Q: A methionine lies exposed between a phenylalanine and a tyrosine on the flagellar assembly factor FliW from Fictibacillus. What does a small designed protein put against it? Here are the two chains.
Target, FliW: MKLKTKFHGEIEMEQSNIITFEHGIPGFEEEREFIILPFEDTPFSILQSVKTAELAFVTTDPFMYFKDYDFTLPDSVVEGLEIKEQQDVFVQVIVTLRDELSKSTANLQAPVVINKVNNQGKQVVLNDRNYTPRHELFAEAAAERGV
Starting binder: SKVKLKVEKFIKELSEALREAFKDYKIKISLKSYEREDVIYIPLLLTLEKDGEKREVIGVIQFDEETGKVLYESFTGNAKEVVKKVKEILKKLQ

Modelled complex:
């Protein structure tokens, strides 16, 4: 099938690549189908709405940047996504890119959790006070001085 | 482990090569590594300043902790010529 996208023009995609968000994501409850596309030549990905070409989010794997990032999924999320094993879980976080790339941030408070087996996803809002919507990707690296 | 020592040597060699290649710039390099679930992650931040302009490269390199093979690498920046030069350096070191 053909899909109109924000950053990749019109592409061919397989129905099996669609990730279903049963109730959408917070703020976009009517958007229930997304795909993940590579953001070419970057360590980022694009979470692209199937319905709305102009709706796309920049995402990344938080475990590449945040050594101590860890969370326990609520039982309701595990049941709702039909997760059977931890290795079936794929995690992305929404990124806000800045012109100064070192100041770009990730929303660690609300990871996008996907069951790779059935392609069901949910943006999960965590109750951990250590995680905020705006964690700088390179906060520790930016603290080093080149004197 | 042998792989961890190999990665530490790679980080040292990469840092030295970047400093030489961009010696005309004011340079800041971050290449701190960590291990998670049999993968060694190296997030890269490179900041270059020259003539009042700031250029940045960001990215990640991932090594298999058991084999030492590169599993993943990706880099981007706000200056194509700088990114290209960083990629060339990485290619020579691997």
């Amino acid at each position: 099938m053909k899909l109109k996208t924000k950053f990749h023009g019109e592409i061919e995609m397989e129905q099996s690549n669609i990730i279903t968000f049963e109730h959408g994501i917070p703020g976009f409850e009517e958007e229930r189908e997304f795909i993940i596309l590579p953001f070419e030549d970057t360590p980022f990905s694009i979470l692209q709405s199937v319905k709305t070409a102009e709706l796309a989010f920049v995402t990344t794997d938080p475990f590449m940047y945040f050594k101590d990032y860890d969370f326990t999924l609520p039982d309701s999320v595990v049941e709702g996504l039909e997760i059977k094993e931890q290795q079936d879980v794929f995690v992305q976080v929404i990124v806000t890119l800045r012109d100064e790339l070192s100041k770009s941030t990730a929303n660690l408070q609300a990871p996008v959790v996907i069951n790779k087996v059935n392609n069901q996803g949910k943006q999960v809002v965590l109750n951990d006070r250590n995680y905020t919507p705006r964690h700088e990707l390179f906060a520790e690296a930016a603290a080093e001085r080149g004197v | 482990s042998k792989v961890k020592l190999k990665v530490e040597k790679f980080i040292k060699e990469l840092s030295e090569a970047l400093r030489e290649a961009f010696k005309d710039y004011k340079i800041k390099i971050s290449l701190k590594s960590y291990e998670r679930e049999d993968v060694i992650y190296i997030p890269l931040l490179l900041t270059l300043e020259k003539d009042g302009e700031k250029r940045e490269v960001i990215g990640v390199i991932q090594f298999d902790e058991e084999t030492g093979k590169v599993l993943y690498e990706s880099f981007t920046g706000n200056a194509k010529e700088v990114v290209k030069k960083v990629k060339e350096i990485l290619k020579k070191l691997q």

A: That methionine is the target's Met64, and the starting binder covers it with Tyr41, Val60 and Tyr72, all on its β-strands. Around this patch the target offers more greasy surface, at Phe44, Leu101 and Phe138, and acidic residues at Glu100 and Glu144. Both the structures and the binding changes discussed here are a computer model's predictions; nothing was measured.

Q: Start with round 1, on strand 4 of the binder. Is the Glu56His variant worse at binding the target than the starting design?

A: Yes, it is predicted to be far worse, so the start remains the working design. Glu56 hydrogen-bonds through its side chain to the backbone of the target's Leu101 and to Ser102, although it also sits near Glu100, which carries the same charge. The model gives no trustworthy placement for the histidine. Probably the glutamate's negative charge suits this spot and histidine cannot replace it.

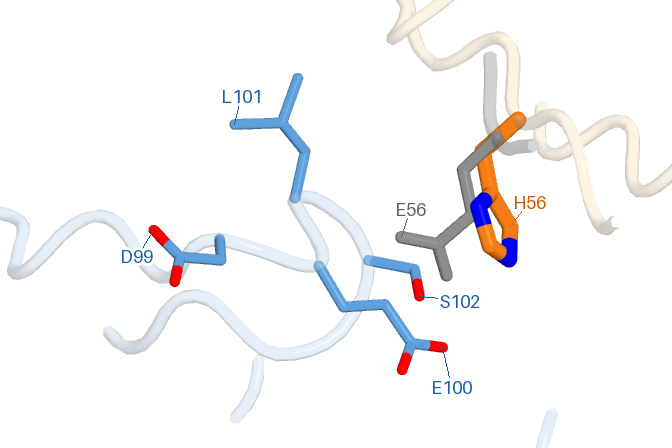
Glu56His in close-up, with the old side chain gray, the new one orange and the target's Asp99, Glu100, Leu101 and Ser102 blue. The close-ups each come from a single predicted structure, whose polar contacts are dashed; only those that persist from model to model count as bonds in the text.

Q: Round 2 moves to strand 2. What consequence does Arg36Ala have for the binding of the binder to the target?

A: Binding becomes much weaker, by the model's estimate, and the mutation is dropped. Arg36 lies against the target's Phe63 and hydrogen-bonds to the backbone of Tyr69. Alanine keeps neither contact, and the binder's Lys32 also loses its salt bridge with Glu144. The likely reason is that alanine is too short and has no polar group to offer.

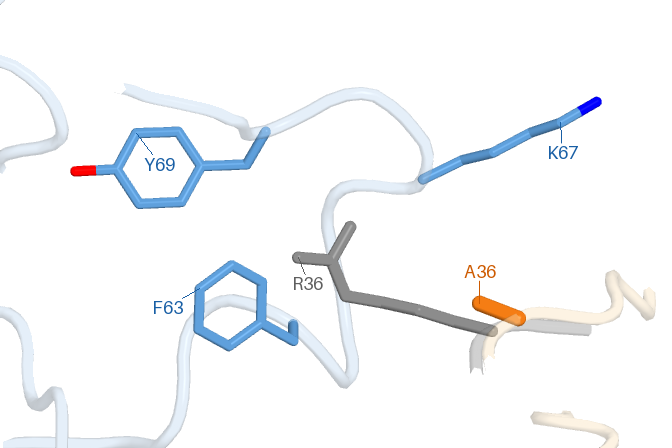
Arg36Ala in close-up, with the target's Phe63, Lys67 and Tyr69.

Q: Round 3 combines Tyr34Leu/Arg36Glu/Leu44Arg/Ser74Glu. Does this set reduce binding to the target?

A: Yes, the predicted loss is large, and the working design stays as it was. Before the change, Tyr34 hydrogen-bonds to the backbone of target residues 63 to 65 and touches Lys67, Arg36 holds Phe63 and Tyr69, and Ser74 hydrogen-bonds to the backbone of Thr42 beside Pro43. Leu44 only grazes Phe138. No reliable pose shows what replaces these contacts. Reversing the charge at 36 may hurt, but the four mutations cannot be separated.

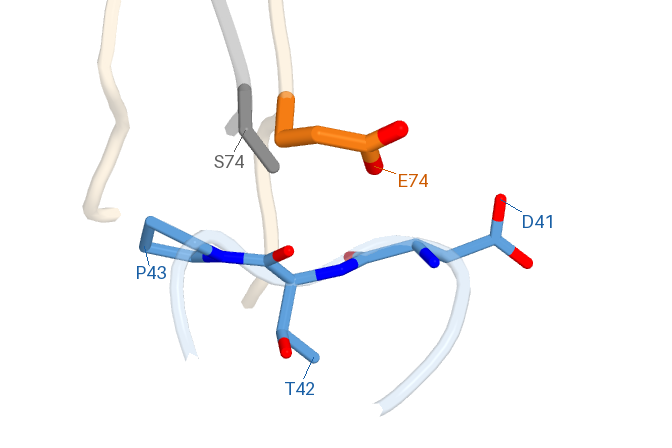
Ser74Glu in close-up, with the target's Asp41, Thr42 and Pro43.

Q: In round 4 the set is Glu56Phe/Val60Ile/Ser74Thr/Lys87Ser. Is this variant worse at binding the target than the working design?

A: Yes, far worse in the prediction, and none of it is kept. Glu56 and Ser74 have the polar contacts already described, Val60 covers Met64 and Tyr65, and Lys87, on helix 2, just brushes Asp41. The variant's pose is too uncertain to read. Phenylalanine cannot supply glutamate's charge, which is a plausible part of the problem, though not an isolated one.

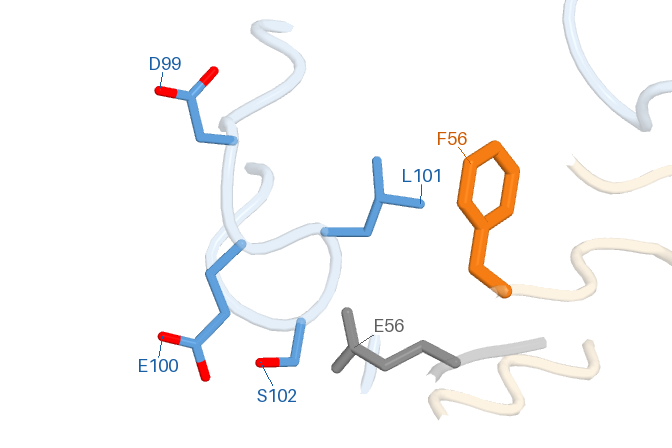
Glu56Phe in close-up, with the target's Asp99, Glu100, Leu101 and Ser102.

Q: Round 5 tries Lys54Ala/Glu56Gln/Phe75Met/Thr76Ser. What consequence does it have for binding?

A: Binding is expected to become much weaker, so the working design is unchanged. Lys54 forms a salt bridge with the target's Glu100, which alanine cannot make. Thr76 rests on Thr42 and Pro43, while Phe75 makes only slight contact with Asp41. Glutamine is close to glutamate in size but uncharged. Without a dependable pose, the blame cannot be divided.

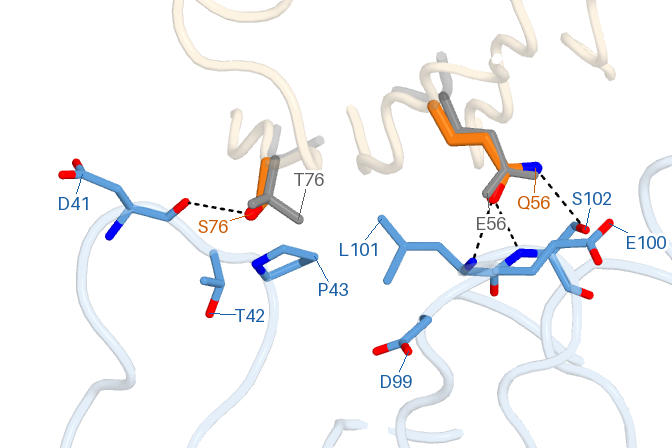
Glu56Gln and Thr76Ser in close-up, with the target's Asp41, Thr42, Pro43, Asp99, Glu100, Leu101 and Ser102.

Q: Round 6 is Lys54Asn/Ile58Val/Ser74Asp/Phe75Ile. Does it reduce binding to the target?

A: Yes, sharply, according to the model, and the set is discarded. Asn54 loses the salt bridge with Glu100. Val58 still meets Leu101 and Phe138 but no longer Phe44. Asp74 now sits near Asp41, and Ser74's hydrogen bond to the Thr42 backbone goes, although Tyr72 gains one there. Ile75 stays at the margin, and Lys32 loses Glu144. Lost charge pairing at 54 and added repulsion at 74 are reasonable suspects, but only as a group.

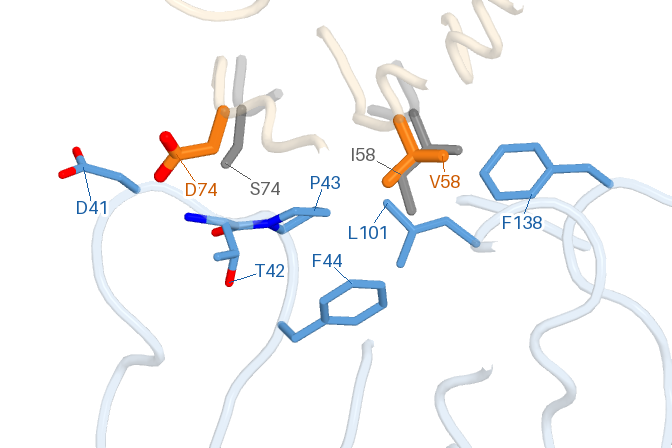
Ser74Asp and Ile58Val in close-up, with the target's Asp41, Thr42, Pro43, Phe44, Leu101 and Phe138.

Q: Round 7 is a single mutation on strand 2. Is the Tyr34His variant worse at binding the target than the working design?

A: No, it is predicted to be better, and His34 is carried forward. Tyr34 hydrogen-bonds to the backbone of Phe63, Met64 and Tyr65 and touches Lys67. His34 keeps the bond to Phe63's backbone and lies against Tyr65 and Lys67. That is no longer a list of contacts, so the contacts alone do not explain the gain. Histidine may suit the spot by being smaller while still aromatic and polar.

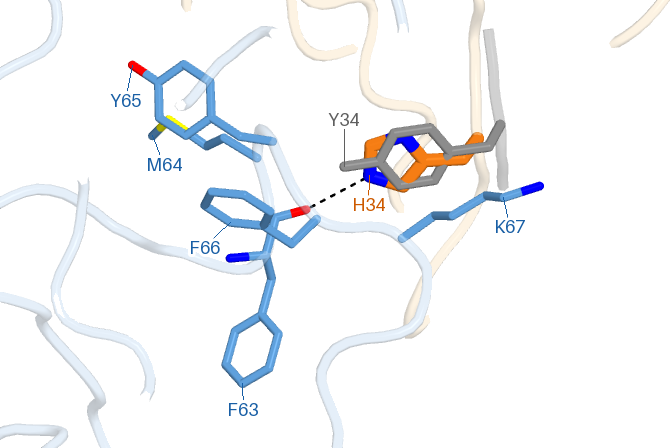
Tyr34His in close-up, with the target's Phe63, Met64, Tyr65, Phe66 and Lys67.

Q: With His34 in place, round 8 adds Leu44Ile/Leu45Trp/Tyr72Asp/Ser74Met. What consequence does that have for binding?

A: Binding becomes far weaker in the prediction, and the His34 design remains the working one. Trp45 keeps Leu45's contacts with Ser102 and Phe138 and adds Ala141. Met74 covers Asp41, Thr42, Pro43 and Met64 but gives up the serine's hydrogen bond. Asp72 loses Met64 altogether. Ile44 is still marginal, and Phe75 gains a backbone-to-backbone hydrogen bond with Asp41. A charged group facing methionine is a likely cost, though other mutations came with it.

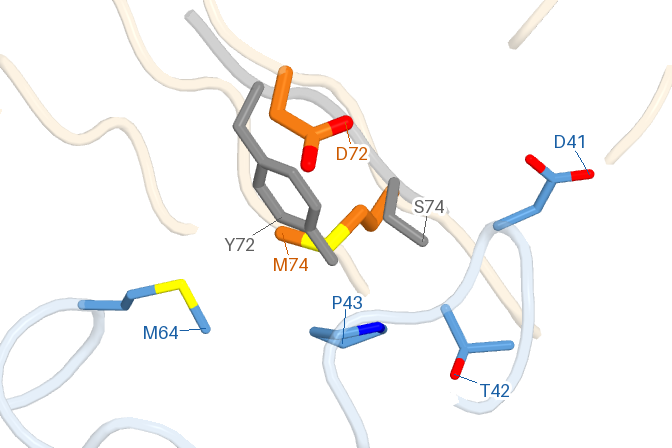
Ser74Met and Tyr72Asp in close-up, with the target's Asp41, Thr42, Pro43 and Met64.

Q: Round 9 takes Leu45Tyr/Glu56Val/Ser74His/Phe75Tyr. Does it reduce binding to the target?

A: Yes, and the modelled drop is large; the working design stands. The set replaces Leu45 at Ser102 and Phe138, Glu56 at Leu101 and Ser102, Ser74 at Thr42 and Pro43, and Phe75 at the edge near Asp41. The new pose cannot be trusted. Valine has neither charge nor polarity, which probably costs something at 56, but the set does not isolate it.

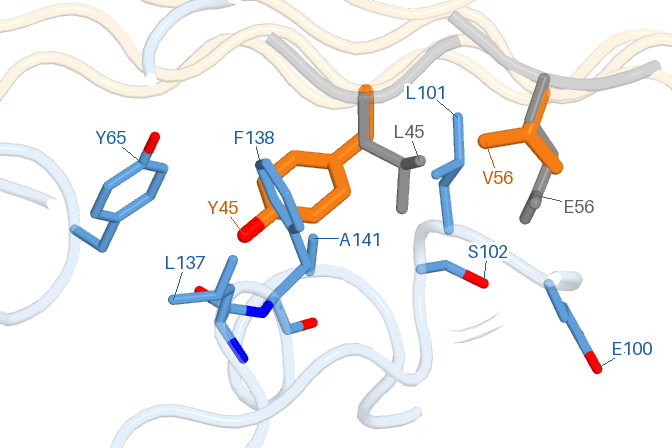
Leu45Tyr and Glu56Val, laid onto the earlier design's pose, with the target's Tyr65, Glu100, Leu101, Ser102, Leu137, Phe138 and Ala141.

Q: Round 10 changes strand 3 alone. Is the Tyr41Glu variant worse at binding the target than the working design?

A: Yes, far worse by prediction, and Tyr41 stays. Its aromatic ring lies against Met64. No confident placement is available for the glutamate, but the single change points to this position. A negative charge is probably a poor partner for a greasy methionine.

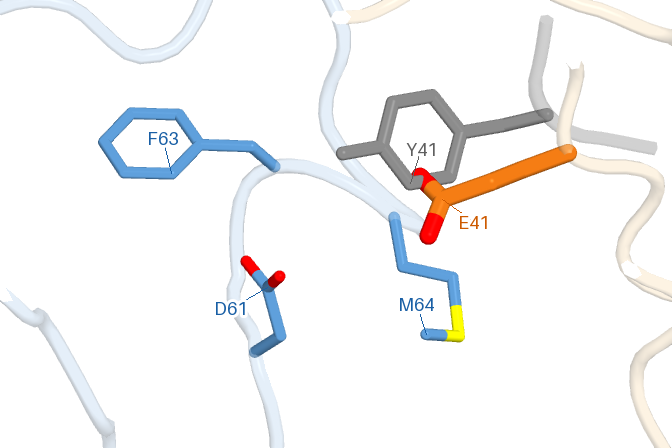
Tyr41Glu in close-up, with the target's Asp61, Phe63 and Met64.

Q: Round 11 is Ser30Val/Leu44Tyr/Glu56Tyr/Ser74Tyr. What consequence does it have for binding?

A: Much weaker binding is predicted, so nothing is adopted. The whole binder shifts. Val30 trades Ser30's contact with Ala141 for a light touch on Phe138, and Tyr44 remains peripheral. Tyr56 meets Leu101 but loses the hydrogen bonds there and at Ser102. Tyr74 gains Asp41 yet loses its bond to Thr42's backbone. Lys54 also loses Glu100. New contacts from Lys32, Pro43 and Leu45 do not make up for this in the model, perhaps because so much polar pairing is gone.

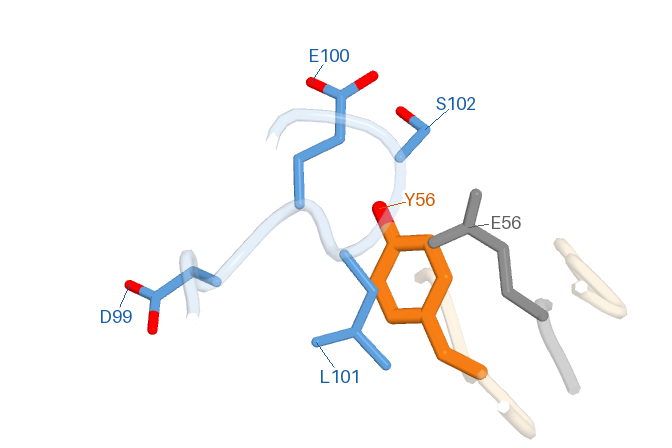
Glu56Tyr in close-up, with the target's Asp99, Glu100, Leu101 and Ser102.

Q: Round 12 returns to position 36. Does Arg36Leu reduce binding to the target?

A: Yes, it is predicted to reduce it plainly, though less drastically than many other changes, and Arg36 is retained. In the working design arginine lies against Phe63, and leucine does the same, so the listed contacts do not explain the loss. Leucine's lack of positive charge may matter.

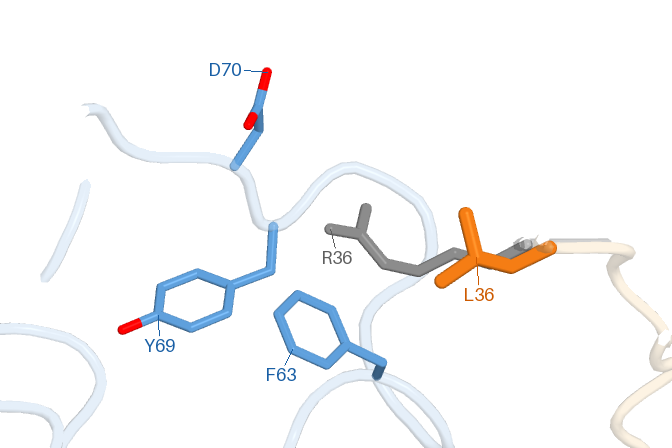
Arg36Leu in close-up, with the target's Phe63, Tyr69 and Asp70.

Q: Round 13 groups Ala21Val/Thr47Ile/Val60Met/Thr76Leu. Is this variant worse at binding the target than the working design?

A: No, it is computed to be better, and all four mutations are carried forward. Thr76 touches only Thr42, whereas Leu76 also reaches Leu97 and Leu101. Met60 keeps Val60's contacts with Met64 and Tyr65. Ile47 grazes Ser102, and residue 21, on helix 1, has no steady target contact either way. Elsewhere, Lys28 bonds to Ala141's backbone, His34 reaches Met64 and Pro43 reaches Tyr65. Greasy leucine meeting leucines is a likely help, but the credit belongs to the set.

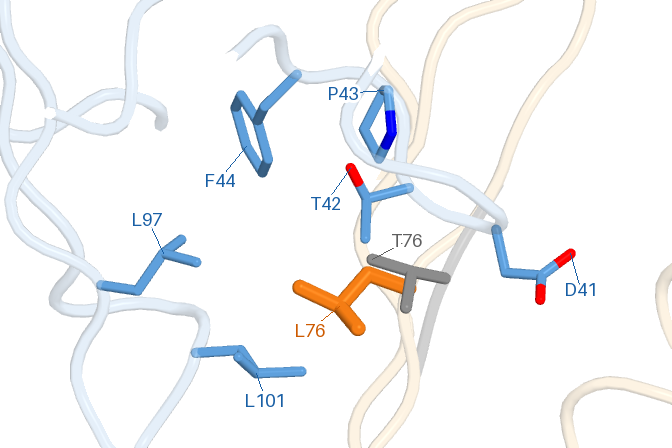
Thr76Leu in close-up, with the target's Asp41, Thr42, Pro43, Phe44, Leu97 and Leu101.

Q: Round 14 builds on that five-mutation design. What consequence does Lys32Arg have for binding?

A: Essentially none is predicted, and the working design keeps lysine. Lys32, in a loop, forms salt bridges with Glu140 and Glu144, and Arg32 forms both too. Lys28's bond to Ala141's backbone disappears without a clear penalty. Equal positive charge probably explains the tie.

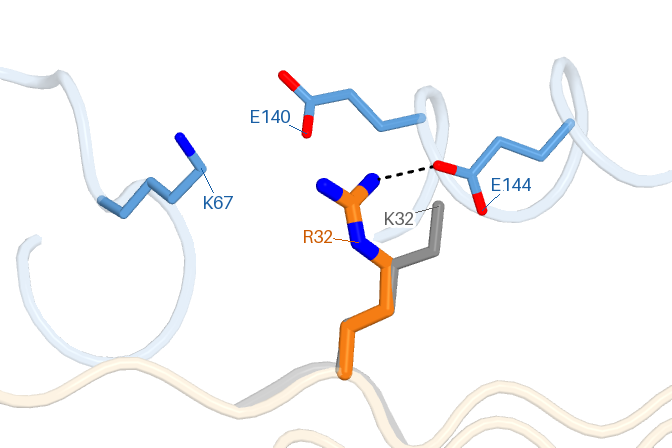
Lys32Arg in close-up, with the target's Lys67, Glu140 and Glu144.

Q: Round 15 is on strand 5. Does Phe75Trp reduce binding to the target?

A: Yes, the model expects a large reduction, and Phe75 stays. Phe75 only skims Asp41, Thr42 and Pro43. Trp75 gains a backbone-to-backbone hydrogen bond with Asp41, and Glu56 now touches Leu101, but Ser74 swaps its bond to Thr42's backbone for simple contact. The bulkier tryptophan may disturb its neighbor, though these contacts hardly account for so large a loss.

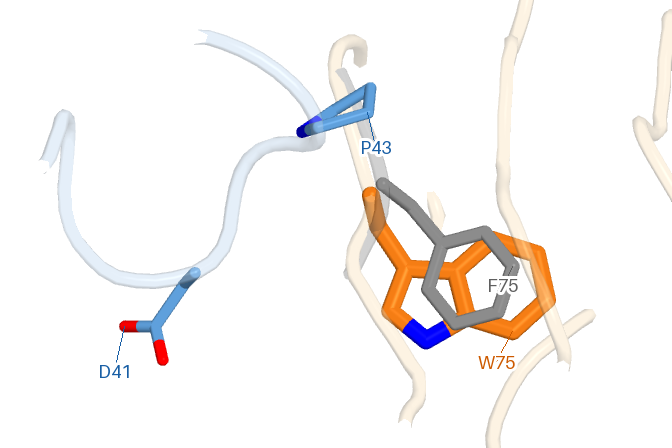
Phe75Trp in close-up, with the target's Asp41 and Pro43.

Q: Round 16 is Lys32Leu/Leu45Tyr/Ile58Val/Met60Ile. Is this variant worse at binding the target than the working design?

A: Yes, far worse in the prediction, and it is set aside. Leu32 loses both glutamates. Tyr45 keeps Ser102 and Phe138 and adds a hydrogen bond to Ser102. Val58 gives up Phe44, and Ile60 gives up Tyr65. Arg36 regains Tyr69's backbone, while Lys28 loses Ala141's. An uncharged leucine facing two acids is a likely fault, but the smaller greasy side chains may contribute.

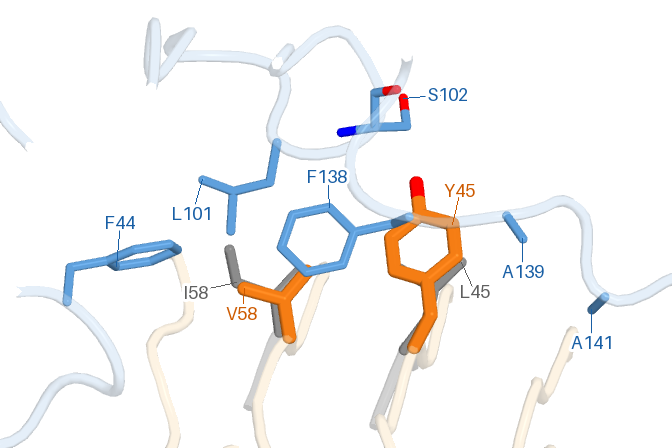
Leu45Tyr and Ile58Val in close-up, with the target's Phe44, Leu101, Ser102, Phe138, Ala139 and Ala141.

Q: Round 17 tests strand 4 again. What consequence does Glu56Ser have for binding?

A: Binding is predicted to become far weaker, and Glu56 is kept. Glu56 hydrogen-bonds to the backbone of Leu101 and Ser102 and to Ser102's side chain. Ser56 retains only contact with Leu101. Pro43 gains Phe138, but His34 loses Met64. Serine is polar, yet probably too short and uncharged to do glutamate's job.

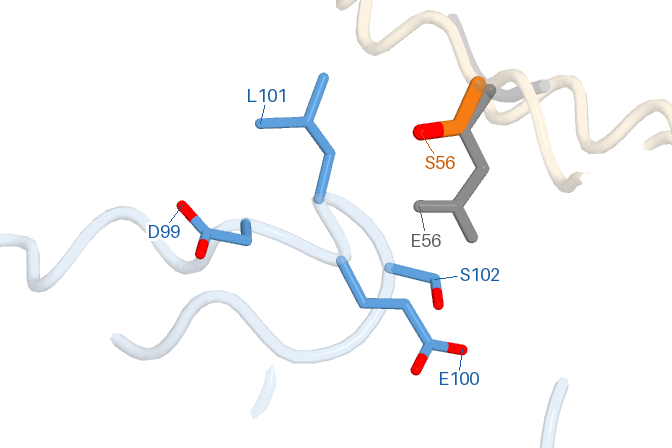
Glu56Ser in close-up, with the target's Asp99, Glu100, Leu101 and Ser102.

Q: Which design leads after all these rounds?

A: The one from round 13, carrying Ala21Val, Tyr34His, Thr47Ile, Val60Met and Thr76Leu. It is predicted to bind far better than the start.
Leading design: SKVKLKVEKFIKELSEALREVFKDYKIKISLKSHEREDVIYIPLLLILEKDGEKREVIGMIQFDEETGKVLYESFLGNAKEVVKKVKEILKKLQ

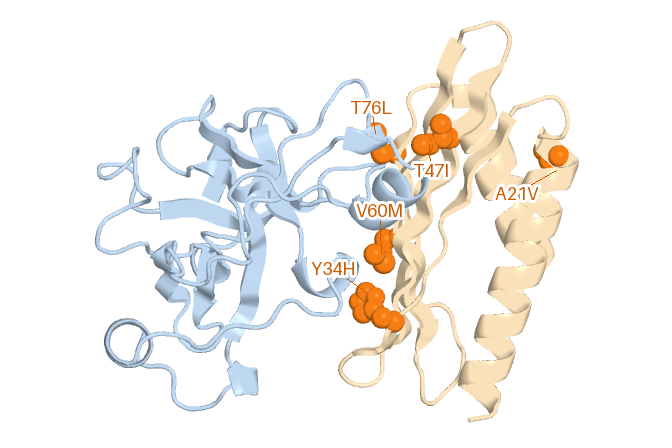
The whole final complex, with the target pale blue, the binder pale orange and the side chains that differ from the start as orange spheres.

Q: So what does this target want from a binder?

A: The predictions favor a glutamate at 56, despite nearby Glu100: histidine and serine each fail alone, and every set that replaces it fails too. They favor a positive charge at 32 facing Glu140 and Glu144, where lysine and arginine do equally well. Arginine suits 36 better than alanine or leucine. Tyr41 should stay aromatic rather than acidic against Met64, and histidine beats tyrosine at 34.

Other lessons are less certain because mutations came together. Lys54 appears useful opposite Glu100. Greasy side chains fit at 45, 58, 60 and 76, facing Phe138, Phe44, Met64 and Leu101, with Met60 and Leu76 part of the improved set. Ser74 is best left alone, since every set that changes it is predicted to fail, and tryptophan at 75 is best avoided. Above all, avoid acids against Met64 and the loss of charged partners for the target's glutamates.